Mutating a nanobody against a Mycobacterium talmoniae DUF732 protein

The target is the DUF732 domain-containing protein of Mycobacterium talmoniae: MRLANLLAPLVGLGVTLASPAHATGPTDTEFLHTLDQAQITYTSPDAAISYAQRVCQALDDDKPDKDILSLMISDNPTLLEWQAGAFLGASVAAYCPQHNR

The starting nanobody, numbered sequentially along its chain, is: QVQLQESGGGLVQAGGSLRLSCAASGRTRFIYRSGWYRQAPGKERELVATISFLGRTKYADSVRGRFTIARDNAKNTVYLQMNSLNPEDTAVYYCNAIAFRTGSADTTDYWGQGTQVTVSS

Co-folded model of the target and the binder:
Amino acid sequence: MRLANLLAPLVGLGVTLASPAHATGPTDTEFLHTLDQAQITYTSPDAAISYAQRVCQALDDDKPDKDILSLMISDNPTLLEWQAGAFLGASVAAYCPQHNR
Amino acid sequence: QVQLQESGGGLVQAGGSLRLSCAASGRTRFIYRSGWYRQAPGKERELVATISFLGRTKYADSVRGRFTIARDNAKNTVYLQMNSLNPEDTAVYYCNAIAFRTGSADTTDYWGQGTQVTVSS
Repeated sequence: MRLANLLAPLVGLGVTLASPAHATGPTDTEFLHTLDQAQITYTSPDAAISYAQRVCQALDDDKPDKDILSLMISDNPTLLEWQAGAFLGASVAAYCPQHNR
Repeated sequence: QVQLQESGGGLVQAGGSLRLSCAASGRTRFIYRSGWYRQAPGKERELVATISFLGRTKYADSVRGRFTIARDNAKNTVYLQMNSLNPEDTAVYYCNAIAFRTGSADTTDYWGQGTQVTVSS
């Protein structure tokens, strides 16, 4: 399974089926601002947020940080190591703050 | 947010070995690079070695082949193994960590207090 939707084609079931308008709030806005600050490109806000939620799930499952970061870079070969770290930090701050340690 | 504590310094004879340790505490998950710097009397602080969160290492030319940087993630500790020491390695050695600030792509440097290494001839 690829962790990164940053380079993947835009084929999101949630996007095509138009869920209720709860996809973006203030937390999501702050998350996306951090990605922009880190110059991380993404195909859509929903794709980036969905990927961040998968990062949080991997942390909940006790997957080692280095494995998560390595997979991000493998899935997105243009992603620099510091950008992967920034993505991890943004994901934790926004969606799984219990892992902010 | 991050505290760094060095240990392992001391007096050693030329040709000897020492291992420095740098224990990190606090918000350590978001350290993306750690390293060792040193400062001899009358000189500027200089890079000795760095290690990224994925394990990529860099070394100053003056220590390449003699020093090895490594990290133990379970202990949040970075080590500098120093072999074949000579008097020119005499300095205060400082641990450094670079970490992301919460909710930001900006970073902050953290420094230890330093540990003295003295190599006698």

All structures here are modeled, so every effect on binding is a prediction and not a measurement.

The first mutant puts tyrosine in place of Phe30, a residue in the binder's CDR1 loop that rests against the target's Leu88, Gly89, Val92 and Asn100. In predicted binding, this variant is impaired, so the starting sequence remains the working design. Tyrosine keeps Gly89 and hydrogen-bonds to Asn100 but loses Leu88 and Val92, while the binder's Arg27 stops packing against Asn100. The added hydroxyl probably draws the ring away from a hydrophobic patch.

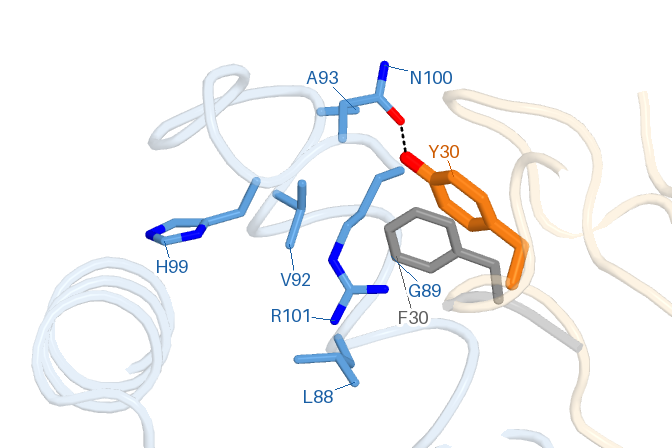
Tyrosine (orange) in place of Phe30 (gray), with target residues including Leu88, Val92 and Asn100 in blue. Dashes in these pictures mark polar contacts in a single prediction; only those that persist from model to model count as bonds in the text.

Next comes lysine in place of Tyr32, a CDR1 residue lying against the target's Trp82. Carrying this mutation, the binder is predicted to bind better, and it becomes the working design. Lysine still meets Trp82, perhaps because its long chain and positive charge suit an aromatic ring. Nearby, the binder's Phe53 trades packing against the target's Glu81 for Asp65, and its Leu54 gains the target's Leu69, so some benefit may be indirect.

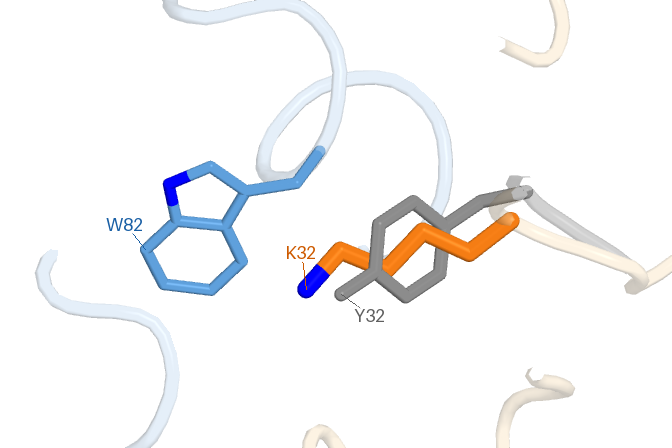
Lysine in place of Tyr32, beside the target's Trp82.

In CDR3, serine goes in place of Phe100, whose ring covers the target's Trp82, Gly85 and Ala86. Computed binding is far weaker than that of the working design, and phenylalanine stays. The mutant cannot be placed reliably on the target. Glycine and alanine leave a shallow surface that a large ring can fill, and a small polar serine probably leaves it bare.

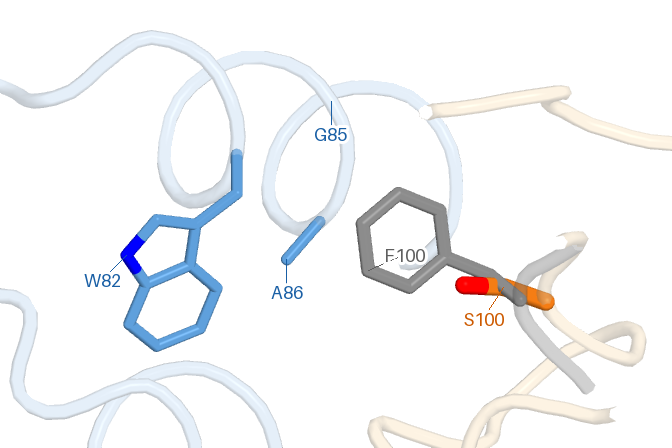
Serine in place of Phe100, overlaid on the earlier pose with the target's Trp82, Gly85 and Ala86.

Another mutant has aspartate in place of Phe30, the ring that meets the target's Leu88, Gly89, Val92 and Asn100. In the predictions, it looks like a large step backward and is dropped. No dependable binding arrangement emerges, but burying a charge against leucine and valine is likely to be costly. Together with the tyrosine result, this suggests that the patch prefers a wholly nonpolar partner.

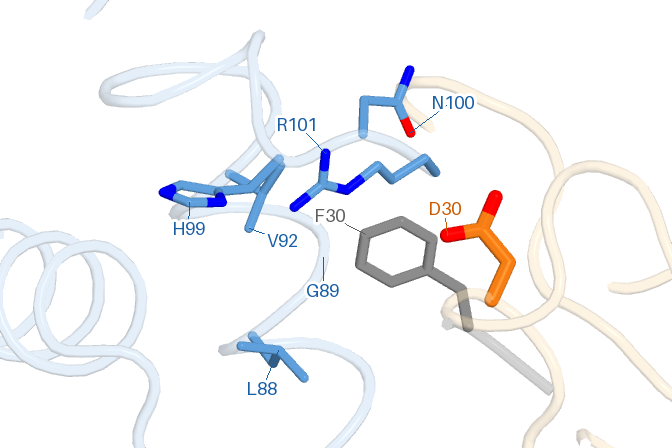
Aspartate in place of Phe30, overlaid on the earlier pose near the target's Leu88, Val92 and Asn100.

In CDR2, serine goes in place of Arg56, which forms a salt bridge with the target's Glu81 in the starting model but only grazes it in the working design. Predicted binding is severely impaired, so arginine is kept. Serine makes no lasting contact with the target. Losing a positive charge near Glu81 may matter, although so faint a contact does not explain the size of the loss.

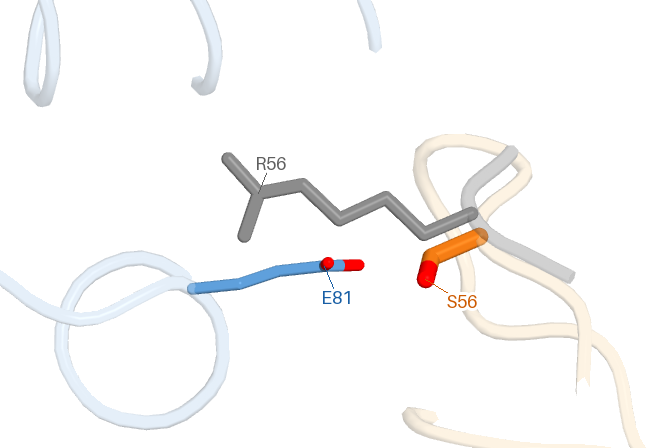
Serine in place of Arg56, with the target's Glu81.

The next mutation is serine in place of Gly103, a CDR3 residue whose backbone hydrogen-bonds to the target's Thr34. With it, the binder is expected to bind far worse than the working design, and glycine remains. The modeled complex is too uncertain to show new contacts. Glycine may allow a backbone turn, or a close approach to the target, that even a small side chain obstructs.

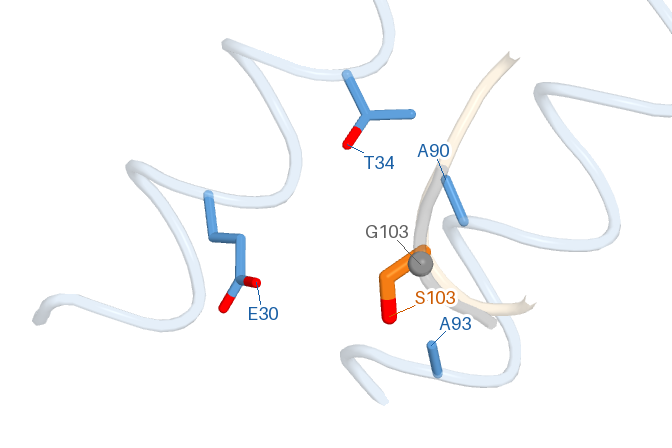
Serine in place of Gly103, with the target's Glu30, Thr34, Ala90 and Ala93.

A double mutant has arginine in place of Ser52 and serine in place of Thr102. The binder's Ser52, in CDR2, hydrogen-bonds to the target's Glu81, while Thr102, in CDR3, brushes the target's Ala93 and Asn100. Modeled binding is much weaker than the working design's, and neither mutation is kept. The mutant finds no convincing position on the target. Arginine may be too bulky here despite its suitable charge, but the two effects cannot be separated.

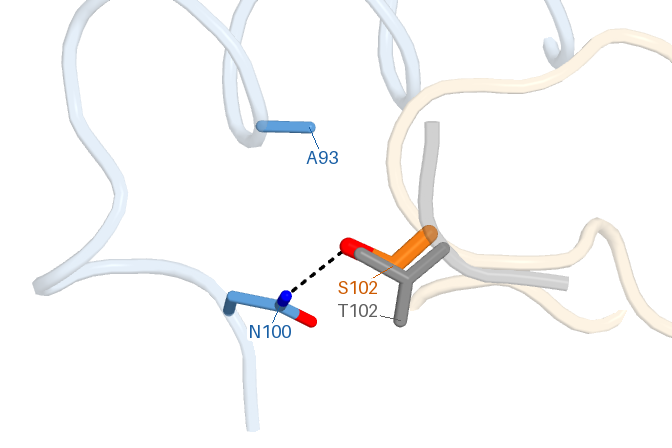
Serine in place of Thr102, with the target's Ala93 and Asn100.

Tryptophan in place of Ser52 changes that same partner of the target's Glu81, this time alone. The prediction looks like a major setback, and the mutation is discarded. With no trustworthy model of the complex, the reason is a guess: a large ring probably crowds a spot where a small hydroxyl group reaches the glutamate.

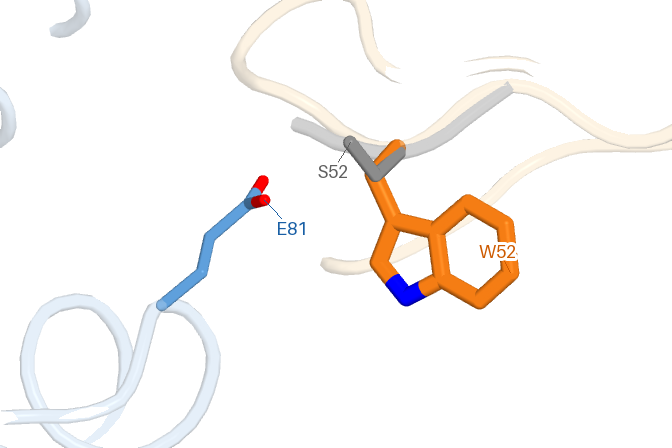
Tryptophan in place of Ser52, overlaid on the earlier pose beside the target's Glu81.

Two CDR3 mutations now come together, methionine in place of Phe100 and asparagine in place of Thr102. The phenylalanine sits on the target's Trp82, Gly85 and Ala86, and the threonine skims its Ala93 and Asn100. In computed binding, the variant is greatly impaired and is set aside. Methionine holds only Ala86, while asparagine hydrogen-bonds to Asn100. The binder's Phe30 also loses the target's Val92 and Asn100, and its Leu54 loses the target's Leu69. The new bond apparently cannot repay the lost packing, though neither mutation can be blamed alone.

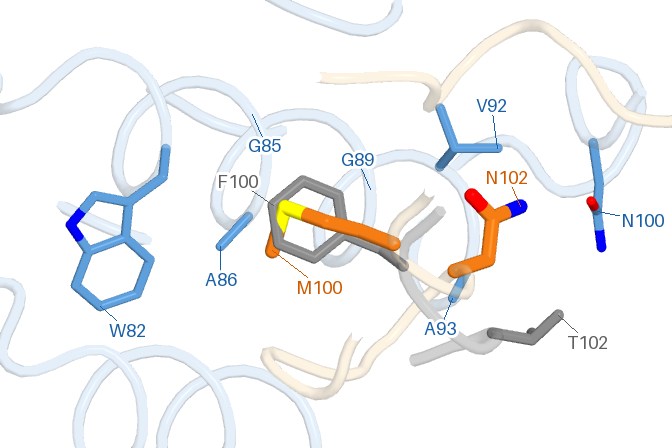
Methionine in place of Phe100 and asparagine in place of Thr102, near the target's Trp82, Ala86 and Asn100.

Another pair is asparagine in place of Arg56, which lightly touches the target's Glu81, and glycine in place of Ser104, a CDR3 residue just reaching the target's Thr34 and Gln37. Carrying both, the binder is predicted to bind far worse, so the working design stands. Its placement on the target is uncertain. Lost charge would fit the earlier result at position 56, but glycine could also loosen CDR3.

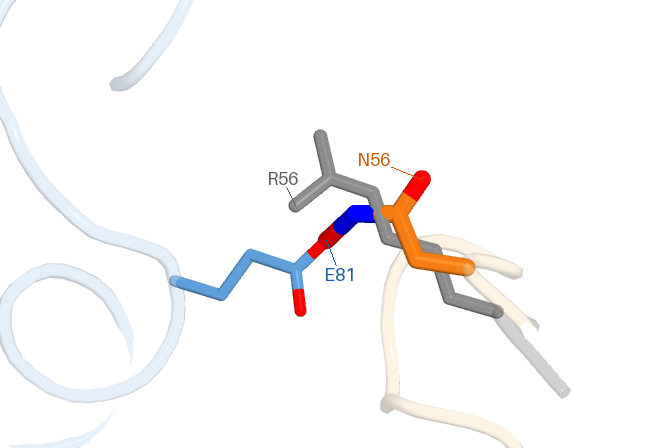
Asparagine in place of Arg56, with the target's Glu81.

Leucine then goes in place of Phe53, a CDR2 residue that leans on the target's Asp65 and Leu69 and hydrogen-bonds through its backbone to Glu81. Predicted binding is stronger than that of the working design, so Leu53 joins Lys32. Leucine keeps the backbone bond and now packs against Glu81 instead of Asp65 and Leu69. A smaller side chain may let the loop settle more comfortably around the glutamate.

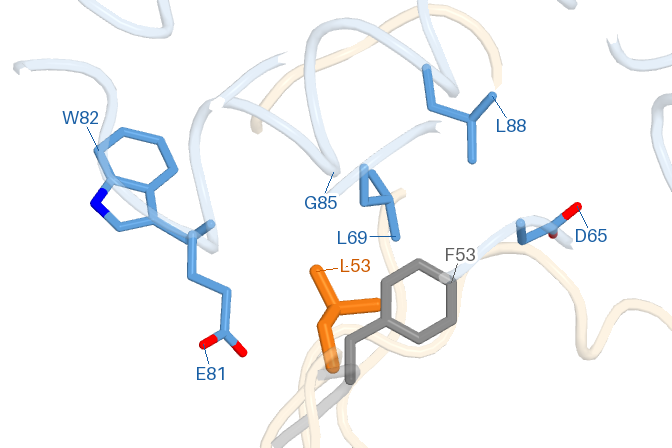
Leucine in place of Phe53, with target residues including Asp65, Leu69 and Glu81.

The following mutant has isoleucine in place of Arg56, which is still only in glancing contact with the target's Glu81. By prediction, this looks like a long step backward, and arginine stays. Isoleucine also grazes Glu81, so the contacts offer little explanation. Serine, asparagine and isoleucine all remove the positive charge, which points to an electrostatic role for arginine.

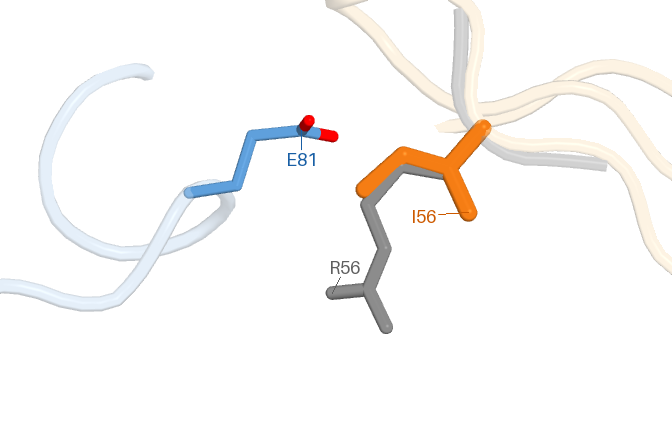
Isoleucine in place of Arg56, with the target's Glu81.

Histidine in place of Arg29 is paired with methionine in place of Asp106. In CDR1, Arg29 forms a salt bridge with the target's Asp65, packs against Asp65 and Arg101, and hydrogen-bonds to the backbones of His99 and Arg101, despite the latter's like charge. In CDR3, Asp106 hydrogen-bonds to the target's Gln37. Modeled binding is badly impaired, and both mutations are dropped. No reliable complex is available to inspect. Losing the arginine's network is a plausible cause, but that mutation is not tested alone.

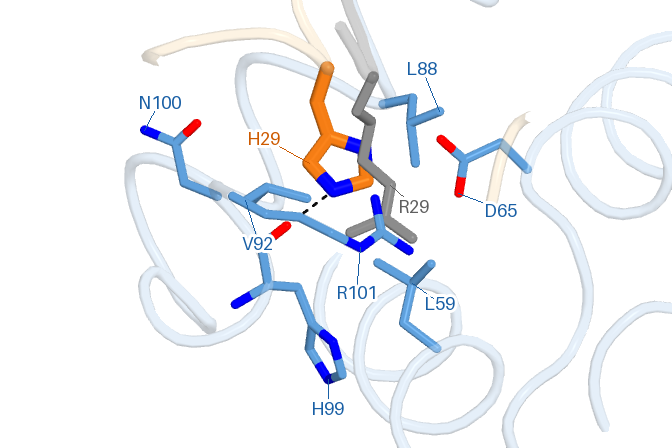
Histidine in place of Arg29, with target residues including Asp65, His99 and Arg101.

Alanine in place of Thr102 trims a side chain that sits at the edge of the target's Ala93 and Asn100. With alanine, the binder is expected to bind worse than the working design, so threonine is retained. Alanine has no persistent contact with the target. Threonine's light touch may be useful, or its branched side chain may help shape CDR3.

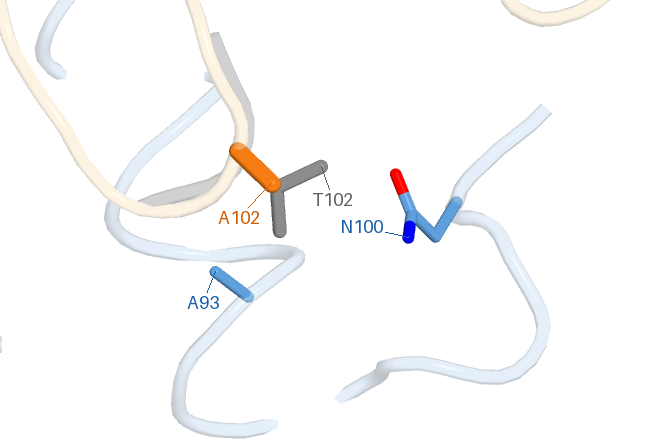
Alanine in place of Thr102, with the target's Ala93 and Asn100.

Serine in place of Asp106 shortens and neutralizes the residue that hydrogen-bonds to the target's Gln37. Computed binding is on par with that of the working design, which is left as it is. Serine makes no consistent contact, so the bond seems dispensable, perhaps because water can replace it. This adds to the suspicion that losing Arg29 harms the earlier double mutant, although methionine need not behave like serine.

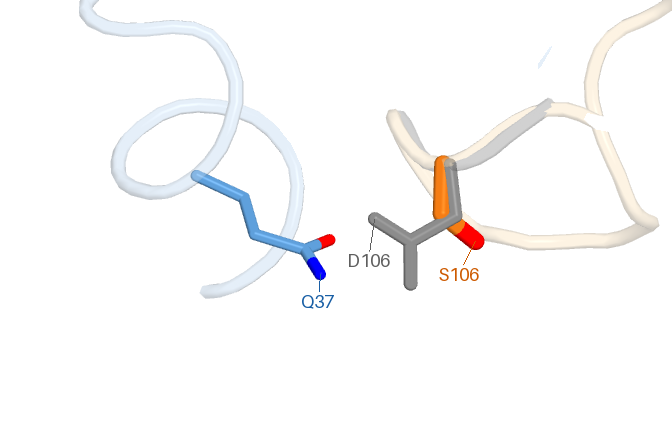
Serine in place of Asp106, with the target's Gln37.

Next is isoleucine in place of Leu53, which lies against the target's Glu81 and bonds to it through the backbone. In the predictions, this mutant looks like a wash, and leucine stays. Isoleucine only skims the target's Leu69, Glu81, Trp82 and Gly85, and the backbone bond is no longer seen. The contacts do not explain the unchanged outcome, but the position seems tolerant of side-chain shape.

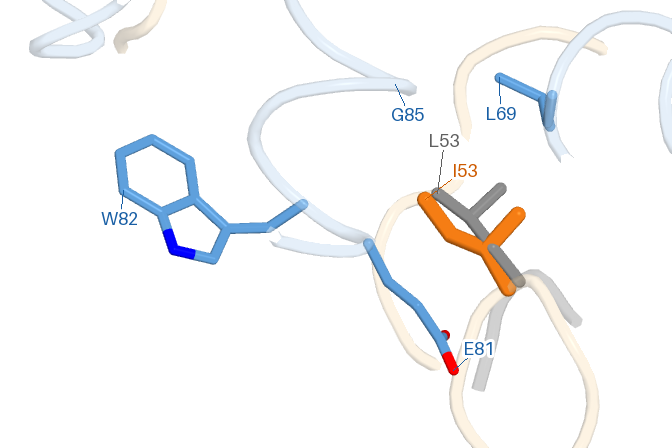
Isoleucine in place of Leu53, with the target's Leu69, Glu81, Trp82 and Gly85.

Threonine in place of Ser52 comes with lysine in place of Leu53. Both old residues engage the target's Glu81, serine by a hydrogen bond and leucine by packing and a backbone bond. In predicted binding, the variant is improved, and it becomes the working design. Threonine keeps the hydrogen bond and adds packing against Glu81, while lysine keeps only the backbone bond. The extra methyl group may tighten the fit, and lysine may add attraction without forming a salt bridge, but the credit belongs to the pair.

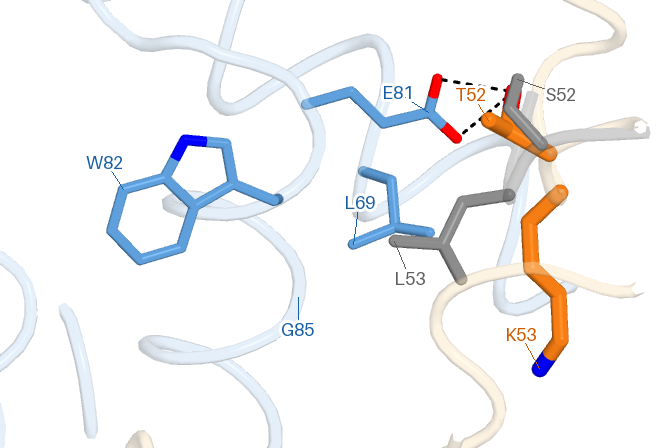
Threonine in place of Ser52 and lysine in place of Leu53, with the target's Leu69, Glu81, Trp82 and Gly85.

The best design overall carries Lys32, Thr52 and Lys53. Its interface is modeled with confidence, and it is predicted to bind far better than the starting nanobody. Its sequence is: QVQLQESGGGLVQAGGSLRLSCAASGRTRFIKRSGWYRQAPGKERELVATITKLGRTKYADSVRGRFTIARDNAKNTVYLQMNSLNPEDTAVYYCNAIAFRTGSADTTDYWGQGTQVTVSS

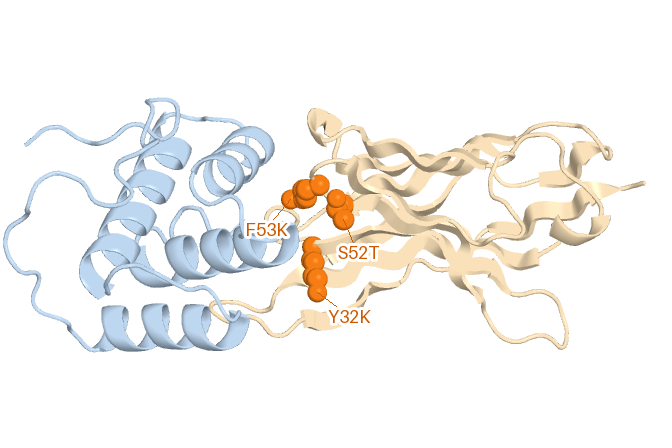
The final complex, with the target in pale blue, the binder in pale orange and the changed side chains as orange spheres.

Against this target, the predictions favor a binder that covers the helical surface from Trp82 to Val92 with nonpolar rings. The binder's Phe30 serves the target's Leu88, Gly89 and Val92, and its Phe100 serves Trp82, Gly85 and Ala86. At binder position 32, lysine is preferred to tyrosine as a further partner for that tryptophan.

They also favor a CDR2 built around the target's Glu81. That means a small hydroxyl-bearing residue at binder position 52 and arginine at 56, which forms a salt bridge with Glu81 in the final model. Position 53 is more permissive, accepting leucine, isoleucine or, alongside Thr52, lysine. The binder's Leu54, never mutated here, adds contacts with the target's Lys66, Leu69 and Glu81.

Elsewhere, the models support keeping the binder's Gly103 and Thr102 and, less certainly, Arg29 opposite the target's Asp65, while the hydrogen bond from Asp106 appears optional. They argue against polar groups at binder position 30, a small polar residue at 100, bulk at 52 and loss of the charge at 56. They also caution against treating a faint contact as a free position, since replacing either Arg56 or Thr102 weakens predicted binding.